A lone tyrosine stands among the leucines, isoleucines and threonine of a site built mostly from beta strands. It belongs to our target, a pyridoxamine 5'-phosphate oxidase family protein from Streptomyces, shown here as what may be a single domain. The binder is a 121-residue nanobody.

Target sequence: MTQALPNLLPVSADMARSLLASDRAGRLTRCDPALAAIPVQHHLLDDGQLILRAQRPAPASRFAFPRQLTYQVDQINMRDHTGWTVIVTGLADQITGTRLRHYRARLGATATVHAEHFLLIHPRRITGYRLTRDT

Starting nanobody: EVQLVESGGGLVKPGGSLRLSCAASGFDIEDYSMAWFRQAPGKEREFVSAIFHIGIILYVDSVKGRFTISRDNAKNSLYLQMNSLRAEDTAVYYCAATNKHRFRESDMNYWGQGTLVTVSS

The two are predicted to dock like this:
Amino acid sequence: MTQALPNLLPVSADMARSLLASDRAGRLTRCDPALAAIPVQHHLLDDGQLILRAQRPAPASRFAFPRQLTYQVDQINMRDHTGWTVIVTGLADQITGTRLRHYRARLGATATVHAEHFLLIHPRRITGYRLTRDT
Amino acid sequence: EVQLVESGGGLVKPGGSLRLSCAASGFDIEDYSMAWFRQAPGKEREFVSAIFHIGIILYVDSVKGRFTISRDNAKNSLYLQMNSLRAEDTAVYYCAATNKHRFRESDMNYWGQGTLVTVSS
Repeated sequence: MTQALPNLLPVSADMARSLLASDRAGRLTRCDPALAAIPVQHHLLDDGQLILRAQRPAPASRFAFPRQLTYQVDQINMRDHTGWTVIVTGLADQITGTRLRHYRARLGATATVHAEHFLLIHPRRITGYRLTRDT
Repeated sequence: EVQLVESGGGLVKPGGSLRLSCAASGFDIEDYSMAWFRQAPGKEREFVSAIFHIGIILYVDSVKGRFTISRDNAKNSLYLQMNSLRAEDTAVYYCAATNKHRFRESDMNYWGQGTLVTVSS
């Protein structure tokens, strides 16, 4: 039986934002592998900005803010290679002060988490794809 | 000038392992979707595995769990780790690249020359 190969089909920016909002976890990409391994949760704000919570600190990490980050969220069915992916590239800044306390609650961070980082991404580009099979 | 150069083929016994490499020049593999195809004697060339430019990986069912595709953007190279090799894996293996991000043969921009893998007792 011939296996149909999946294709990446682009979606609109509005659809990509909807997909991003439908999930809460992703990964940093196009970066040091140690950074890519850190679990990251996100929250998409009404104005299109993206809050990231990185749950494991990188103690040797020296963040010079603002800095460019790439964040990717995938929901792929591995059995049939269908689903979607969203990639966000933008300038990231650290959230501090009163604003930090506000966003910890919104991301479900009700318990103390060791040395976590909260970042605000100002998206410069949001790209989304559906992974579908030809029939 | 664009080139894809495969290496790492050879003769191996069933159950053995080989690692194929594909060195790319003339373009950045990070911006392309990269694939391995293979052609057994008397058969049409078939898709084996790919990695989309955005990092999503595909395998044909017959190689899942045995083969691992990877790339090293700093070395501009694509790899295929082949474990638990079987006689049916005997083929010329080709590296290929597409900026159309689809893995039909007609969508591939560049092909390597191939490297022969023989799995035999």

Nothing here is measured in a lab: every structure and every outcome is a computer prediction. Residues are numbered sequentially along each chain, without an antibody numbering scheme. Each mutant is made from, and compared with, the best design so far, which we call the incumbent.

Q: The binder's I54, in the CDR2 loop, rests against target residues L8, T85, I87 and Y129 and makes a backbone hydrogen bond to Q72. Is predicted binding impaired by I54Y?

A: Yes, it's impaired, and the starting design stays. The mutant has no reliable modelled pose, so its contacts can't be read. A tyrosine ring may simply be too bulky for this spot.

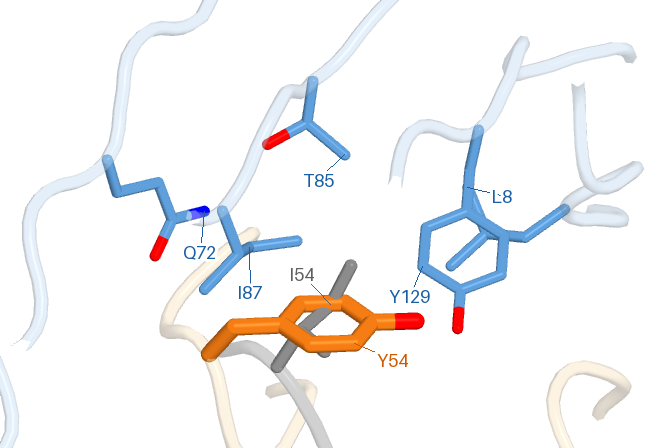
I54Y beside target L8, Q72, T85, I87 and Y129, with the old side chain gray, the new one orange and target residues blue. Here and below, any dashes link polar atoms that lie close in one sampled model; only those that persist from model to model count as bonds in the text.

Q: Starting from the same isoleucine and the same contacts, is I54V predicted to strengthen or weaken binding?

A: Predicted to strengthen it, so this mutant becomes the incumbent. V54 gives up the target's L8 but keeps T85, I87, Y129 and the bond to Q72. Nearby, binder H53 now leans on and hydrogen bonds to target Y129, and binder F52 reaches target N7. Valine is branched and hydrophobic like isoleucine but one carbon smaller, which may let its neighbours settle closer.

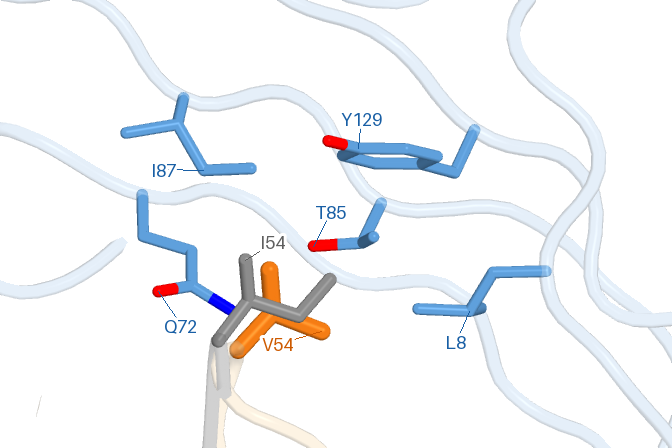
I54V with target L8, Q72, T85, I87 and Y129.

Q: In CDR3, the binder's R104 forms a salt bridge with target D134. Verdict on R104S?

A: Neutral in the prediction, and the incumbent stays. Serine makes no lasting contact with the target. The bridge seems to contribute little, as is common for charge pairs that compete with water.

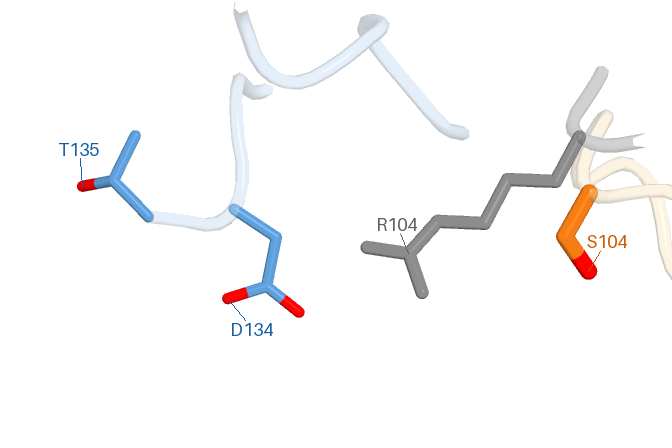
R104S with target D134 and T135.

Q: Binder V54 lies against the target's T85, I87 and Y129, with its backbone bond to Q72. Does V54N impair predicted binding?

A: Yes, severely, so valine stays. No dependable bound arrangement emerges. Asparagine is only a little larger, which points to polarity as the likely problem: an amide is costly to bury against a largely nonpolar patch.

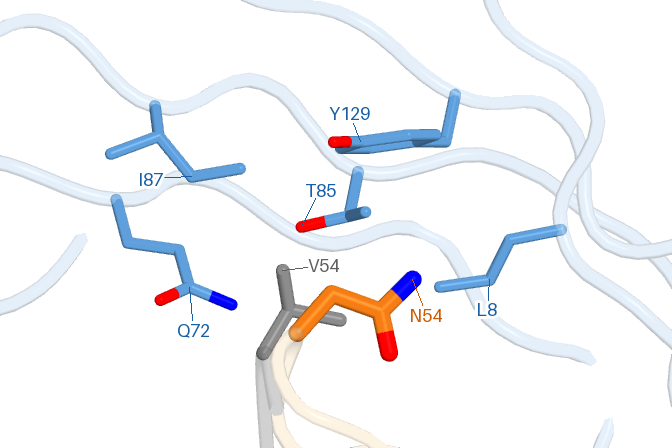
V54N laid onto the earlier design's pose, with target L8, Q72, T85, I87 and Y129.

Q: Further along CDR2, the incumbent's I56 touches target I76. Is I56A expected to strengthen or weaken binding?

A: Expected to weaken it greatly, and isoleucine is kept. The mutant can't be placed on the target with confidence. Alanine's methyl group probably falls short of I76, removing a hydrophobic contact that helps seat the loop.

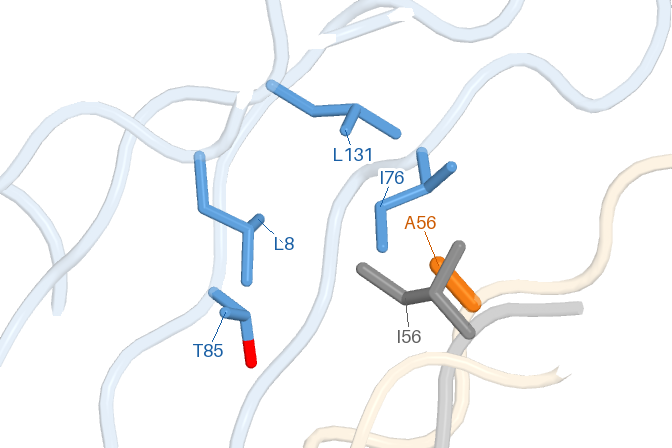
I56A with target L8, I76, T85 and L131.

Q: The binder's L58, also in CDR2, sits against target P6 and H81. Verdict on L58F?

A: Predicted to be beneficial, and the replacement joins I54V in the incumbent. F58 keeps both partners and adds the target's Q3 and R133. Binder D61 regains a backbone hydrogen bond to target Q3 seen in the starting design, and binder H101 pairs its backbone with that of target L8. A broad, flat ring plausibly covers this surface more fully than leucine can.

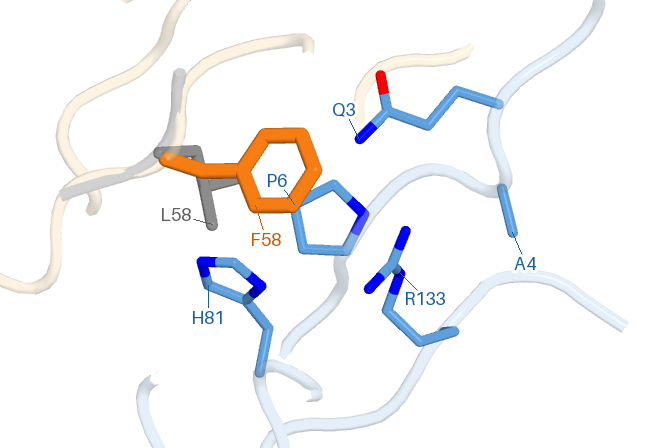
L58F with target Q3, A4, P6, H81 and R133.

Q: Binder R104 still pairs with target D134. Is modelled binding impaired by R104K, which keeps the positive charge?

A: No, it's preserved, and the incumbent is unchanged. Lysine holds no stable contact with the target. Since serine and lysine both drop the bridge at no evident cost, it looks dispensable.

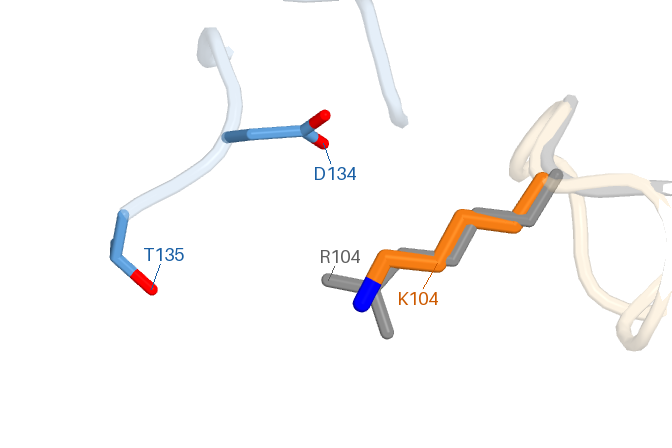
R104K with target D134 and T135.

Q: The binder's F52, in CDR2, contacts target P6, N7, L8 and L131. Is F52H predicted to strengthen or weaken binding?

A: Neither; predicted binding stays about the same, and F52 remains. Histidine keeps only N7 and L8. Elsewhere, binder F47 picks up target P6, and binder H101 trades its backbone bond for packing against target L8 and Y129. The salt bridge from binder E30 to target R30 goes, as does the hydrogen bond from binder H53 to target Y129. A smaller flat ring seems acceptable, perhaps because these gains and losses balance.

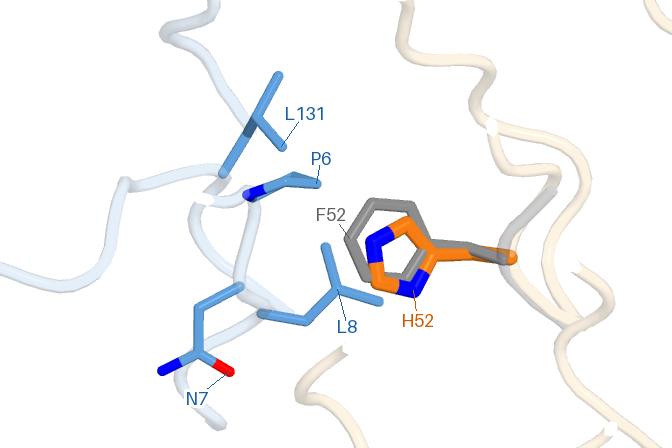
F52H with target P6, N7, L8 and L131.

Q: N109, in the binder's CDR3, has no consistent contact with the target. Verdict on N109D?

A: Computed to be neutral, and not carried forward. Aspartate doesn't engage the target either, so the added negative charge is probably too far away to matter.

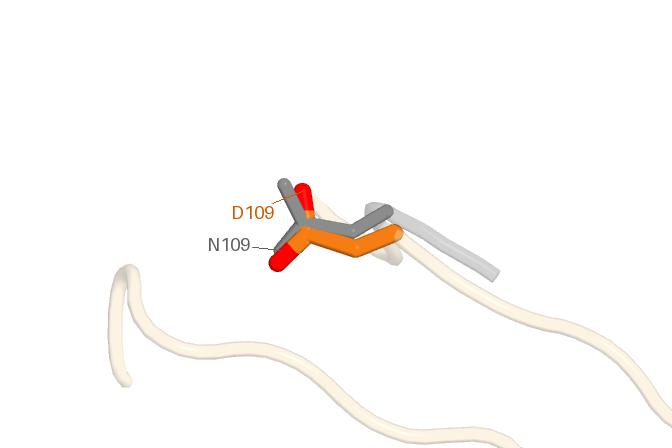
N109D, with no target residue close enough to be drawn.

Q: Binder F58 spans the target's Q3, P6, H81 and R133. Is predicted binding impaired by F58M?

A: Yes, it's impaired, and phenylalanine stays. Methionine reaches only P6 and H81, just as leucine does. The backbone bonds from binder D61 to target Q3 and from binder H101 to target L8 also disappear. A flexible hydrophobic chain apparently can't stand in for the ring's breadth and rigidity.

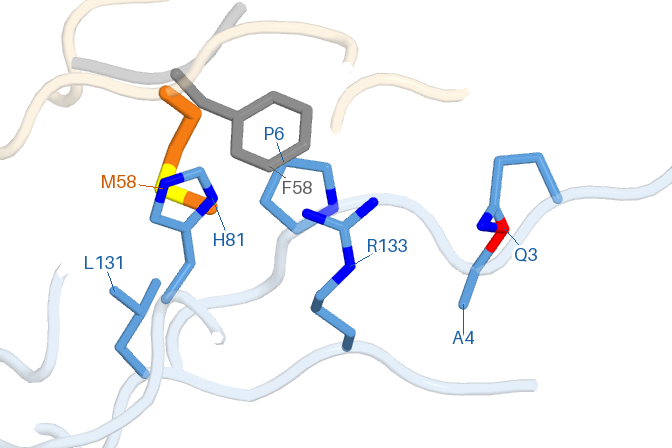
F58M with target Q3, A4, P6, H81, L131 and R133.

Q: Among those same target partners of F58, R133 carries a positive charge. Is F58E predicted to strengthen or weaken binding?

A: Predicted to weaken it sharply, so the incumbent holds. Glutamate does form a salt bridge with R133 and still touches P6, but it loses Q3 and H81. Binder H101 gains packing against target L8 and Y129. The charge pair likely can't repay the lost ring contacts and the cost of stripping water from a carboxylate.

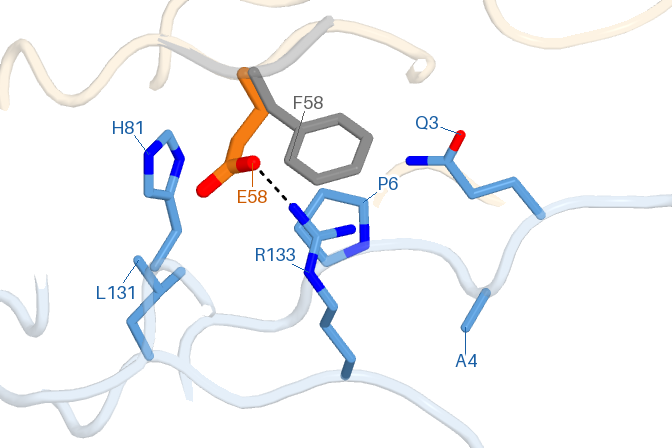
F58E with target Q3, A4, P6, H81, L131 and R133.

Q: In CDR3, the binder's H101 shares a backbone-to-backbone hydrogen bond with target L8. Verdict on H101N?

A: Beneficial in the prediction, and it joins I54V and L58F in the incumbent. N101 keeps that bond, adds one from its side chain to the L8 backbone, and nestles against L8. The compact amide seems well suited to the edge of this strand. That apparently outweighs losing binder E30's salt bridge to target R30 and binder R102's packing against target N7.

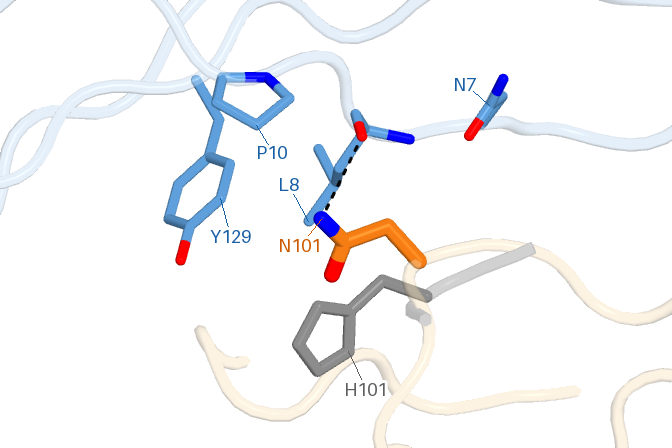
H101N with target N7, L8, P10 and Y129.

Q: Binder N101 now holds target L8 through both backbone and side chain. Does N101W impair modelled binding?

A: Yes, by a wide margin, and asparagine stays. Tryptophan keeps the backbone pairing and touches target L8 and P10, but the side-chain hydrogen bond is gone and binder F103 loses contact with target P6. The large ring may push CDR3 out of its preferred position.

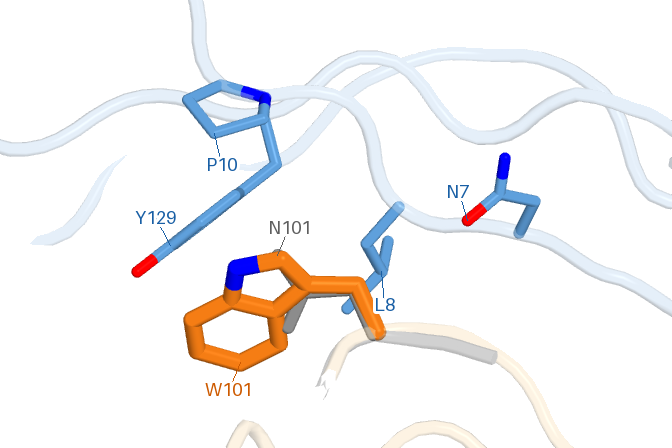
N101W with target N7, L8, P10 and Y129.

Q: The binder's Y59, in CDR2, only grazes target Q3. Is Y59W expected to strengthen or weaken binding?

A: Neither; expected binding is about the same, so tyrosine is kept. Tryptophan does settle against the target's M78 and H81. The contacts don't explain why this extra packing brings no gain.

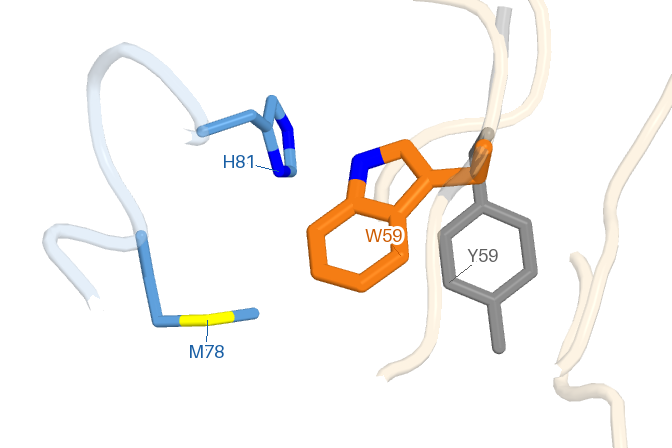
Y59W with target M78 and H81.

Q: R102, in the binder's CDR3, brushes lightly past target P6 and N7. Verdict on R102T?

A: Predicted to be neutral, and the incumbent stands. Threonine makes a hydrogen bond to the backbone of target P6. That bond may only replace one made with water, leaving little net benefit.

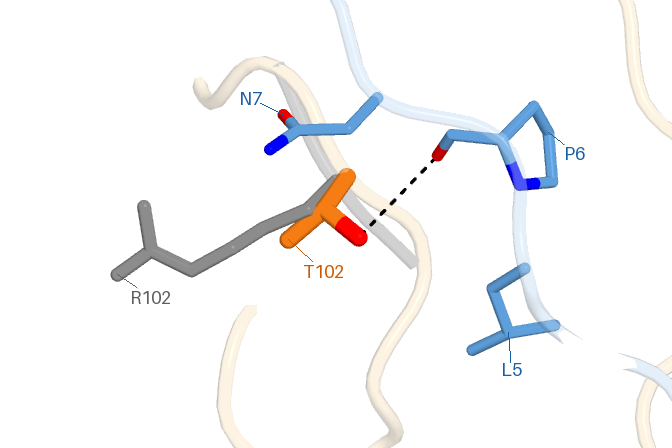
R102T with target L5, P6 and N7.

Q: Binder F52 is still flanked by target P6, N7, L8 and L131. Is predicted binding impaired by F52Y, which adds a hydroxyl group?

A: Yes, heavily, and phenylalanine stays. Tyrosine hydrogen bonds to the target's P6 backbone and keeps P6, L8 and L131, but loses N7. Binder F103 also comes away from target P6. Because histidine is tolerated here in an earlier incumbent, polarity alone is an unlikely cause. The extra length may crowd this stretch of the target.

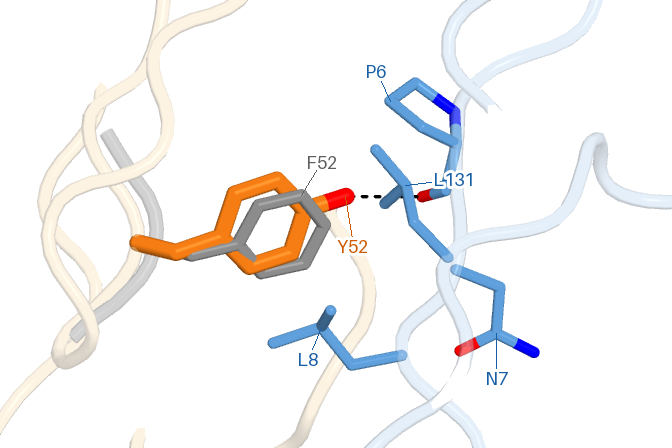
F52Y with target P6, N7, L8 and L131.

Q: In the incumbent's CDR2, H53 now makes only glancing contact with target L8 and Y129. Is H53F predicted to strengthen or weaken binding?

A: Neither; the prediction hardly moves, and histidine remains. F53 lies against target I87 and Y129, and binder R102 regains target N7, but binder V54 loses Y129. The neighbours at 53 and 54 may be competing for the same surface.

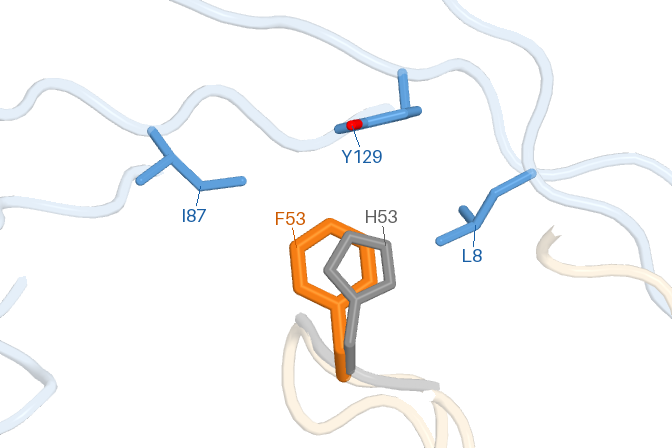
H53F with target L8, I87 and Y129.

Q: Binder V54 rests on target I87 and Y129 and retains its backbone bond to Q72. Verdict on V54S?

A: Strongly detrimental in the prediction, so valine stays. There is no trustworthy pose to inspect. Together with asparagine, serine suggests that a compact side chain is not enough here unless it is also hydrophobic.

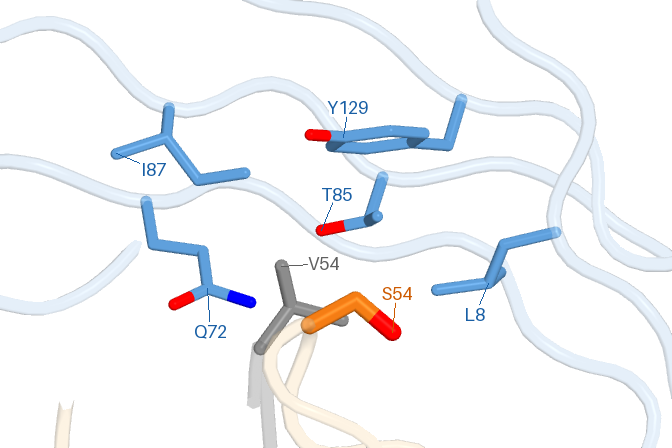
V54S laid onto the earlier design's pose, with target L8, Q72, T85, I87 and Y129.

The best design overall carries I54V, L58F and H101N. Its predicted binding is far better than that of the starting nanobody, and its interface is modelled with moderate confidence.

Final nanobody: EVQLVESGGGLVKPGGSLRLSCAASGFDIEDYSMAWFRQAPGKEREFVSAIFHVGIIFYVDSVKGRFTISRDNAKNSLYLQMNSLRAEDTAVYYCAATNKNRFRESDMNYWGQGTLVTVSS

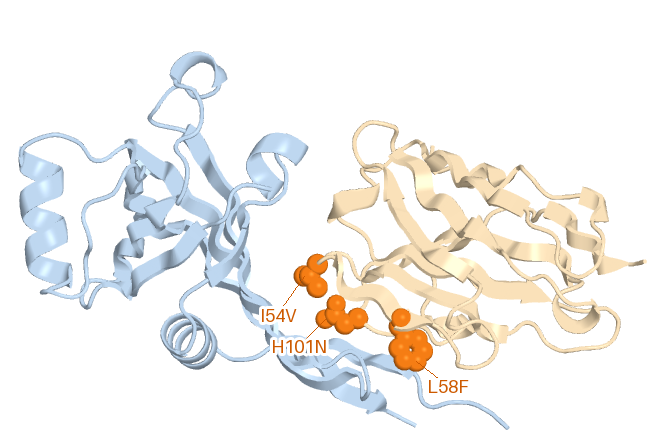
The whole final complex, with the target pale blue, the binder pale orange and the side chains that differ from the start as orange spheres.

So what does this target want from a binder? The predictions favor a closely fitted hydrophobic CDR2. Binder position 54 does best with a small, branched, nonpolar valine against target I87 and Y129. Position 56 appears to need the reach of isoleucine to meet target I76 and T85. Position 58 favors a phenylalanine ring across target P6, H81 and R133. Position 52 suits phenylalanine against target P6, N7, L8 and L131, with histidine tolerated. In CDR3, position 101 favors asparagine, which hydrogen bonds to the target's L8 backbone through both its own backbone and its side chain.

Binder positions 53, 59, 102, 104 and 109 are indifferent to the replacements tried, even when a contact appears or a salt bridge vanishes. The predictions argue against polar side chains or tyrosine at 54, trimming 56 to alanine, a flexible or acidic chain at 58, tyrosine at 52 and tryptophan at 101. They favor keeping the close nonpolar fit intact, and adding a hydrogen bond or charge pair only where it leaves that fit undisturbed.